A phenylalanine on a helix offers its ring to the antibody at this site on a bacterial DUF507 family protein. Around it lie nonpolar and charged side chains, with a loop at the end of the chain nearby.

Target: MDSIKDIVLDIFRRYAYGAPEDIIDRIERTAGLELDAVTPENAEPFLEAVRVELSAVMEGWKATFVTGVLRQLINKRINV

Starting antibody Fv: VH: EVQLQQSGAELVRAGSSVKMSCKASGYTFTDYAMNWVKQRPGQGLEWIGYIDPEDGDTKYNEKFKGKTTLTVDKSSSTAYMQLRSLTSEDSAVYFCARGLDAENPFLAAYWGQGTTLTVSS VL: DISMTQGTSSLSARLGDRVTISCRASQDVEGFLNWYQQKPDGTVSLLIYYTRLLNSGVPSRFSGSGSGTDYSLTISTLEQEDIATYFCQQISEETTTFGGGTKLEIK

The predicted pose of the binder on its target:
Amino acid sequence: MDSIKDIVLDIFRRYAYGAPEDIIDRIERTAGLELDAVTPENAEPFLEAVRVELSAVMEGWKATFVTGVLRQLINKRINV
Amino acid sequence: EVQLQQSGAELVRAGSSVKMSCKASGYTFTDYAMNWVKQRPGQGLEWIGYIDPEDGDTKYNEKFKGKTTLTVDKSSSTAYMQLRSLTSEDSAVYFCARGLDAENPFLAAYWGQGTTLTVSS
Amino acid sequence: DISMTQGTSSLSARLGDRVTISCRASQDVEGFLNWYQQKPDGTVSLLIYYTRLLNSGVPSRFSGSGSGTDYSLTISTLEQEDIATYFCQQISEETTTFGGGTKLEIK
Repeated sequence: MDSIKDIVLDIFRRYAYGAPEDIIDRIERTAGLELDAVTPENAEPFLEAVRVELSAVMEGWKATFVTGVLRQLINKRINV
Repeated sequence: EVQLQQSGAELVRAGSSVKMSCKASGYTFTDYAMNWVKQRPGQGLEWIGYIDPEDGDTKYNEKFKGKTTLTVDKSSSTAYMQLRSLTSEDSAVYFCARGLDAENPFLAAYWGQGTTLTVSS
Repeated sequence: DISMTQGTSSLSARLGDRVTISCRASQDVEGFLNWYQQKPDGTVSLLIYYTRLLNSGVPSRFSGSGSGTDYSLTISTLEQEDIATYFCQQISEETTTFGGGTKLEIK
């Protein structure tokens, strides 16, 4: 199963960003936590930061869809 | 457990209308979009449209506009699909399918058993 | 609308075989590609979403891959219960469309 960081990197690489690690750093700074530390209890700042970054490179409904995929992954990993 | 129970098979004459149902249980009906999908015998799947049960807002595949009306009854947690001006091309199995979650309405995670419609001349 | 083509409508394989089912989109669907299984009794279930993510309860012998316009579903070791028709679905635009299906049979 891919990590959440890997999925986010794959998405931003597809949109021809030159420095996807800079985007990850921005998400972590905005959310106030590292991607590897995300849990269902602290996920909302992370998901919002991801949604904002995705909205800069895709249509809003697609950003919502991808954010929903990430929410499902966060919930499954904790509840399993 | 999420369950979608569809109404029974229908045999109808060409030119008439039919209304079939999809009763939902095991979740909060108004929180999730309900999709409808057509499958002609031996063929693939066609998305008809969806309805948001909270406000009744609909989105249709352009191919099915004018043919199809989607509605809901919140009090019975039931979605309905009406097909009008039936022809033999409307003979198919029709599925209702709930999206995975509010953010993923087109991911049809839960499917009804299907309703078979046969249109006779 | 984005059309989805499954070039093989029927595929025969032996138990234990590695099976790959292909799906091609008429334009880039950006990984917004899902796979469904329809059993012979008509029961439909979601297998894979977003190209490669397994839905809950789906056996790990199923995997998905692809990008752009070309996607694949792979069953690493075919089992009797995998006899079904498999459909791809794009959700890259607001009108979602499905492929024509690939019927998988045991020979």

Every structure and outcome here is a computed prediction, and none is a laboratory measurement. Binder residues are marked HC (heavy chain) or LC (light chain) and numbered sequentially along each chain; unmarked residues belong to the target.

## Variant 1

Problem: LC F32, in CDR-L1, rests against K62, F65 and V66, while LC N55 grazes K76. What does LC F32L + LC N55W do?

Solution: Predicted binding is much weaker, and the starting design remains the current lead. No reliable pose emerges, so contacts cannot explain the loss, and neither change can be blamed alone.

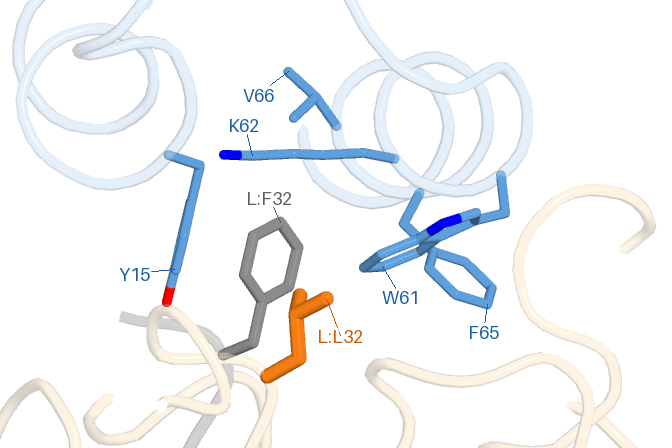
LC F32L near target Y15, W61, K62, F65 and V66, with the old side chain gray, the new one orange and target residues blue. Throughout, dashed lines are the polar contacts of just the one model drawn; some don't hold up in repeat predictions, and the text doesn't count them.

## Variant 2

Problem: HC D101, in CDR-H3, hydrogen-bonds to Q72, and LC I91, in CDR-L3, touches F65. How does HC D101Q + LC I91V fare?

Solution: It is a better predicted binder and becomes the current lead. HC Q101 keeps the hydrogen bond and also lies against G68 and Q72, while LC V91 still reaches F65. The longer, neutral glutamine may cover the helix better, though the valine could share the credit.

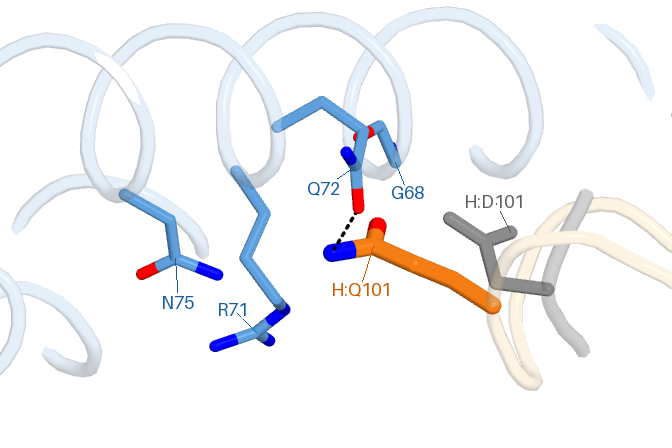
HC D101Q with target G68, R71, Q72 and N75.

## Variant 3

Problem: HC L100, in CDR-H3, leans on Q72, and LC F32 on K62, F65 and V66. What follows from HC L100Y + LC F32A?

Solution: Computed binding goes down sharply, and both changes are dropped. The complex cannot be placed with confidence. Alanine may leave a gap where the ring sat, or tyrosine may crowd its neighbours.

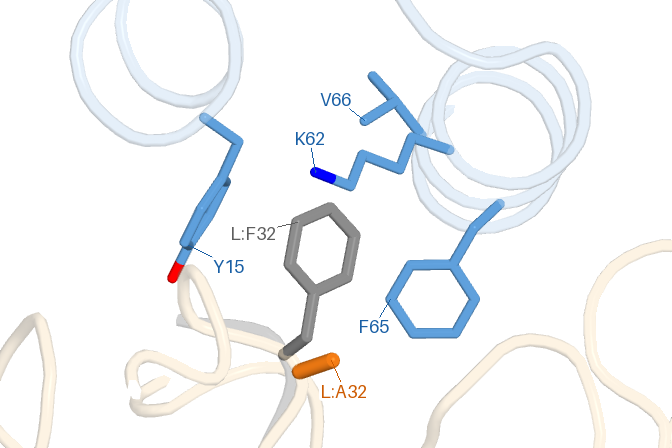
LC F32A with target Y15, K62, F65 and V66.

## Variant 4

Problem: LC F32 still meets K62, F65 and V66, and LC S92, in CDR-L3, brushes W61. What about LC F32Q + LC S92T?

Solution: This is a far poorer predicted binder, so the current lead stays. Again there is no trustworthy pose. A polar amide plausibly suits the greasy F65 and V66 patch badly, but the threonine's part is unknown.

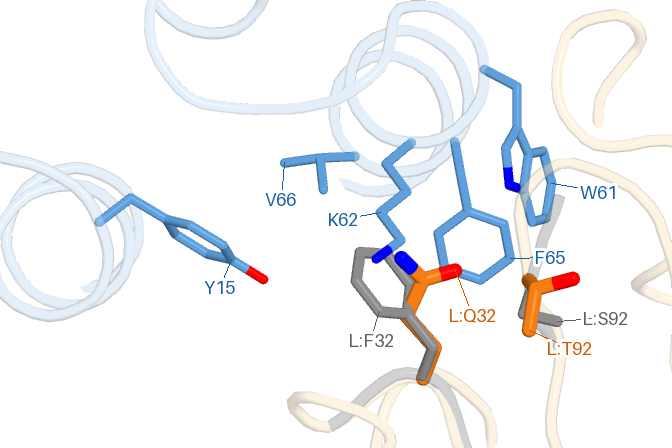
LC F32Q + LC S92T laid onto the earlier design's pose, with target Y15, W61, K62, F65 and V66.

## Variant 5

Problem: LC R52, in CDR-L2, forms a salt bridge with D2, and LC E93, in CDR-L3, skims W61. Where does LC R52A + LC E93Y take us?

Solution: The modelled interaction gets weaker, and the pair is set aside. LC Y93 settles against W61, but the salt bridge disappears and LC F32 loses V66. The added aromatic contact may not repay those losses.

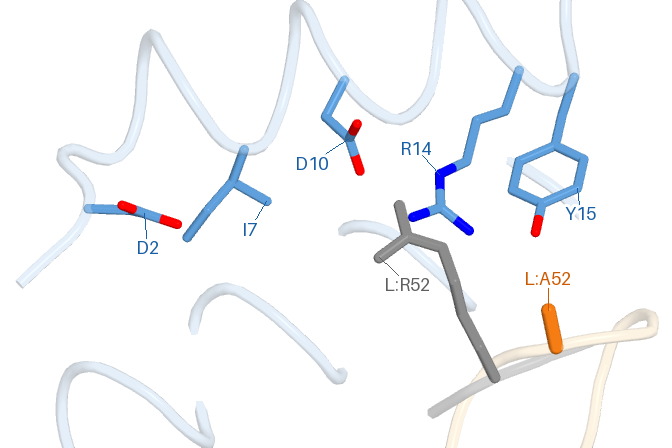
LC R52A with target D2, I7, D10, R14 and Y15.

## Variant 6

Problem: HC F106, in CDR-H3, makes only glancing contact with W61. What does HC F106Q do?

Solution: It is predicted to boost binding and is carried forward. The glutamine hardly meets W61 either, but HC N104 gains contact with G68 and a hydrogen bond to the F65 backbone. LC S92 also forms a backbone hydrogen bond with K62. The benefit looks indirect, perhaps from the loop settling differently.

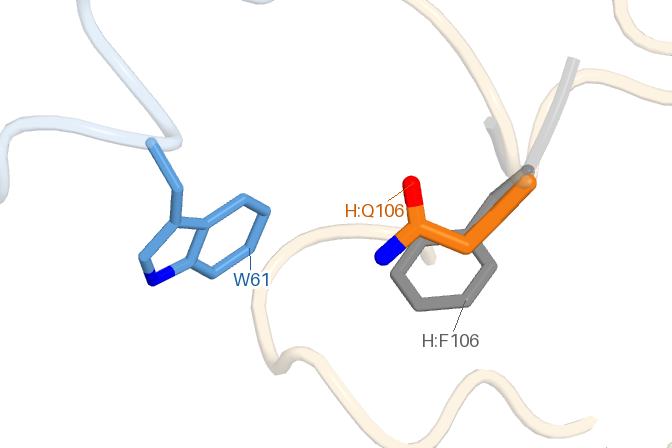
HC F106Q with target W61.

## Variant 7

Problem: HC N104, in CDR-H3, sits against F65 and G68 and hydrogen-bonds to the F65 backbone. What happens with HC N104D?

Solution: Predicted binding is much weaker, and asparagine stays. The pose shifts and the hydrogen bond goes; HC L107 loses F65, and LC F32 loses K62 and V66. Aspartate has nearly the same shape but cannot donate a side-chain hydrogen bond, and its charge is probably costly beside a nonpolar ring.

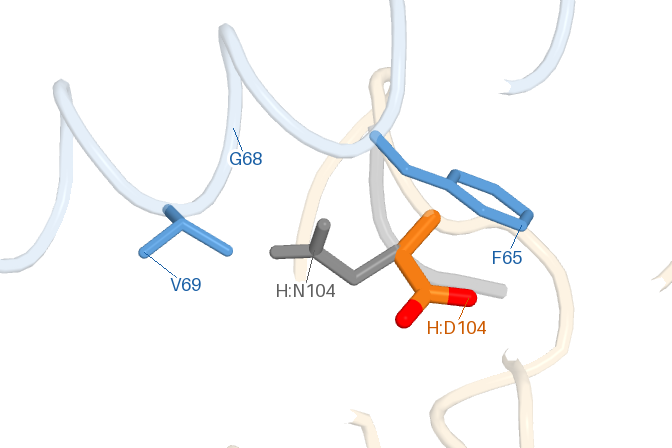
HC N104D with target F65, G68 and V69.

## Variant 8

Problem: LC Y49, a framework residue just before CDR-L2, lies against V69. How does LC Y49I compare?

Solution: Computed binding goes up, giving a new current lead. Isoleucine only grazes V69, so the contacts do not explain the gain. A compact nonpolar side chain may simply fit better near L73 and I78.

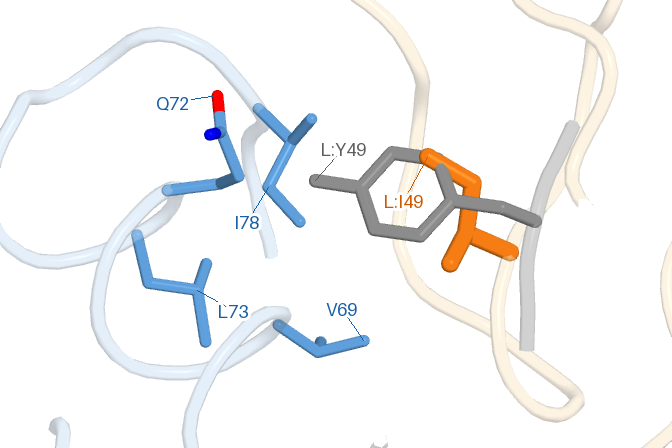
LC Y49I with target V69, Q72, L73 and I78.

## Variant 9

Problem: LC E30, in CDR-L1, touches Y15 and makes a salt bridge with K62, while LC V91 meets F65. What comes of LC E30Q + LC V91Y?

Solution: The modelled interaction gets far weaker, and neither change is kept. LC Q30 hydrogen-bonds to R14, Y15 and K62 but gives up the charge pairing. LC Y91 still meets F65, and LC Y50 loses I11. Lost charge, excess bulk or both could be responsible.

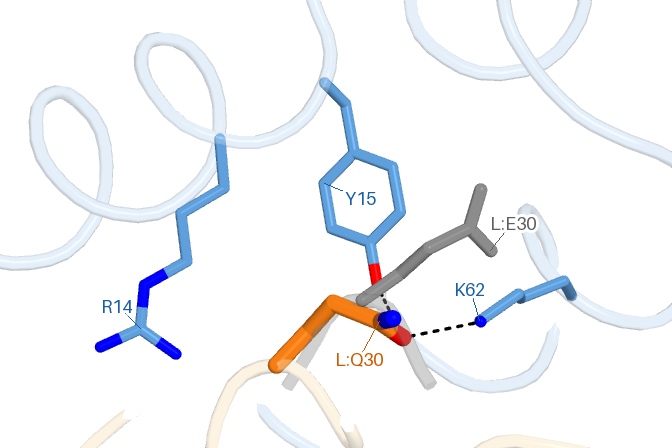
LC E30Q with target R14, Y15 and K62.

## Variant 10

Problem: HC A108, in CDR-H3, has no lasting target contact, and LC S92 makes a backbone hydrogen bond with K62. What does HC A108L + LC S92D do?

Solution: Predicted binding is stronger, and this becomes the current lead. HC L108 stays off the target, and LC D92 loses the hydrogen bond and just brushes W61. Elsewhere, LC F32 gains W61, LC Y50 regains F65, and LC S56 pairs backbone to backbone with R77. The gain may come from reseating the interface.

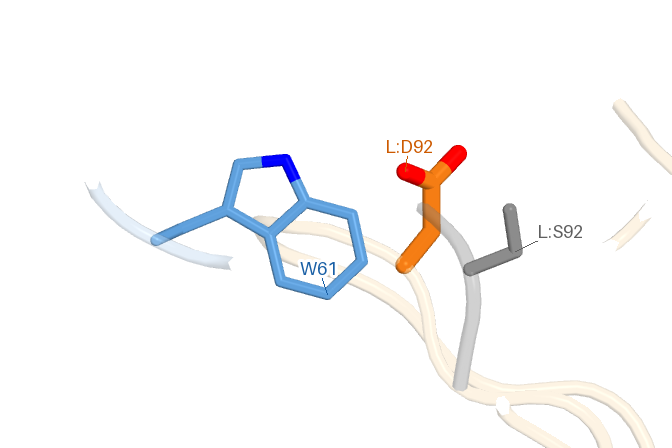
LC S92D with target W61, the old binder laid onto the new pose.

## Variant 11

Problem: HC D55, in CDR-H2, makes no consistent contact with the target. What does the charge reversal HC D55K do?

Solution: Computed binding is about the same, and the current lead holds. Lysine makes no consistent contact either, so charge here probably matters little.

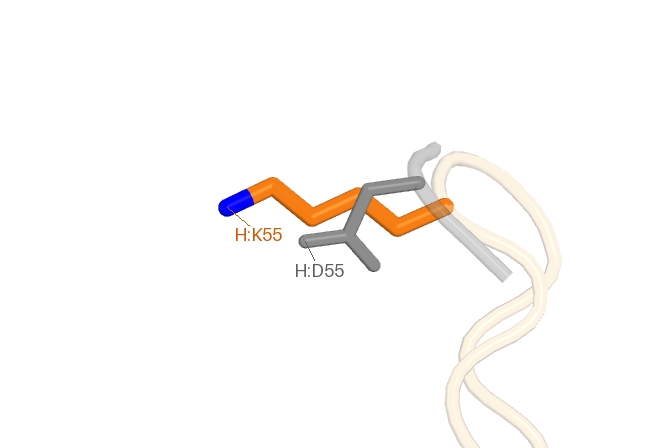
HC D55K, with no target residue close enough to draw.

## Variant 12

Problem: LC F32 now touches W61, K62, F65 and V66, and LC L54, in CDR-L2, pairs its backbone with that of N79. How does LC F32L + LC L54I fare?

Solution: Predicted binding is essentially unchanged, and the pair is not adopted. LC L32 keeps those contacts except V66, and the backbone bond survives with LC I54. Leucine can evidently stand in for the ring here, so the loss in variant 1 may reflect LC N55W or the earlier background.

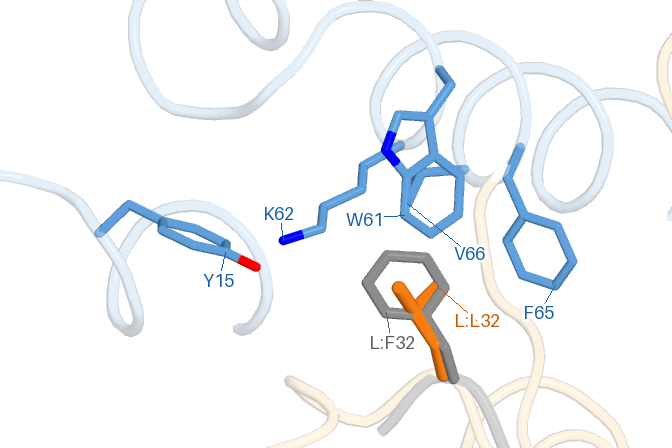
LC F32L with target Y15, W61, K62, F65 and V66.

## Variant 13

Problem: HC D55 stands clear of the target, and LC D92 skims W61. What results from HC D55K + LC D92S?

Solution: The modelled interaction stays about level, as does the choice of current lead. LC S92 recovers its bond to K62, while LC F32 and LC E93 lose W61 and LC S56 loses its bond to R77. Since HC D55K alone makes little difference, serine and aspartate seem interchangeable here. That points to HC A108L as the likelier source of the gain in variant 10.

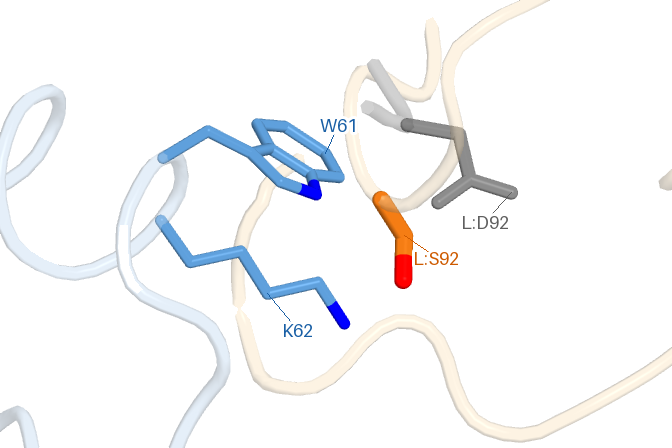
LC D92S with target W61 and K62, the old binder laid onto the new pose.

## Variant 14

Problem: HC L100 rests on Q72, and LC E93 on W61. What is the effect of HC L100W + LC E93P?

Solution: The pair is predicted to diminish binding and is discarded. HC W100 spreads across V69, Q72 and I78, but LC I49 loses I78, and LC P93 still touches W61. Tryptophan may displace a useful neighbour, or proline may strain CDR-L3.

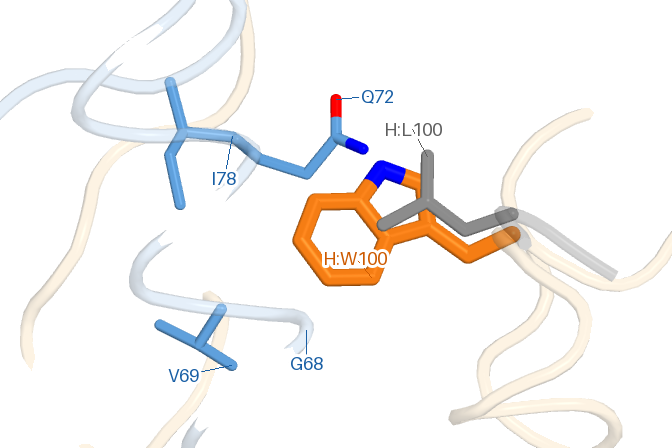
HC L100W with target G68, V69, Q72 and I78.

## Variant 15

Problem: HC E103, in CDR-H3, touches T64 and forms a salt bridge with R71. What does HC E103S do?

Solution: Computed binding hardly moves, and the current lead keeps its glutamate. Serine loses the bridge and only grazes T64 and G68. The ion pair may gain little over leaving both charges in water.

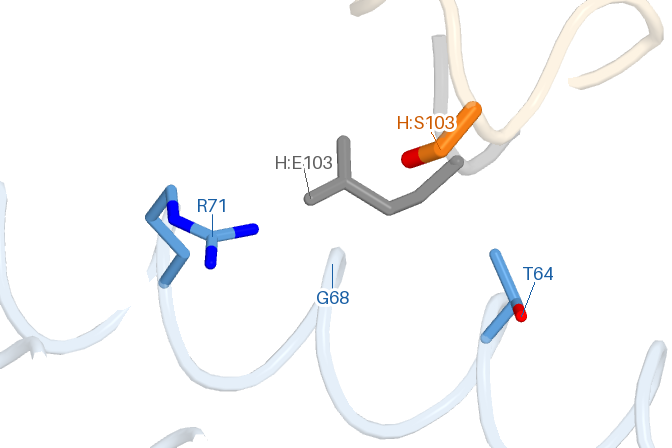
HC E103S with target T64, G68 and R71.

## What this target wants

The best design is variant 10, a far better predicted binder than the start. It carries HC D101Q + HC F106Q + HC A108L + LC Y49I + LC I91V + LC S92D.

Final design: VH: EVQLQQSGAELVRAGSSVKMSCKASGYTFTDYAMNWVKQRPGQGLEWIGYIDPEDGDTKYNEKFKGKTTLTVDKSSSTAYMQLRSLTSEDSAVYFCARGLQAENPQLLAYWGQGTTLTVSS VL: DISMTQGTSSLSARLGDRVTISCRASQDVEGFLNWYQQKPDGTVSLLIIYTRLLNSGVPSRFSGSGSGTDYSLTISTLEQEDIATYFCQQVDEETTTFGGGTKLEIK

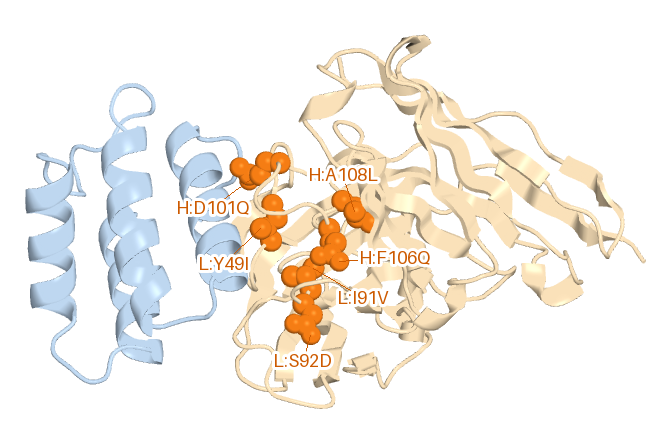
The final complex, with the target pale blue, the binder pale orange and side chains that differ from the start as orange spheres.

The predictions favor surrounding F65 with uncharged side chains: a sizeable hydrophobic residue at LC 32, tyrosine at LC 50, valine at LC 91, leucine at HC 107 and asparagine at HC 104. Along the helix, Q72 is served by leucine at HC 100 and a hydrogen-bonding glutamine at HC 101. At the target's terminal loop, LC I49 and LC L53 supply aliphatic contact with I78, while the CDR-L2 backbone bonds to R77 and N79.

They also favor glutamine at HC 106 and probably leucine at HC 108, although both make little or no target contact. The salt bridges from LC E30 to K62 and LC R52 to D2 look worth keeping, though neither is tested alone; the one from HC E103 to R71 appears dispensable.

The clearest thing to avoid is aspartate at HC 104. Tiny or polar residues at LC 32 and aromatics at HC 100 or LC 91 also accompany weaker predicted binding, but always alongside a second change.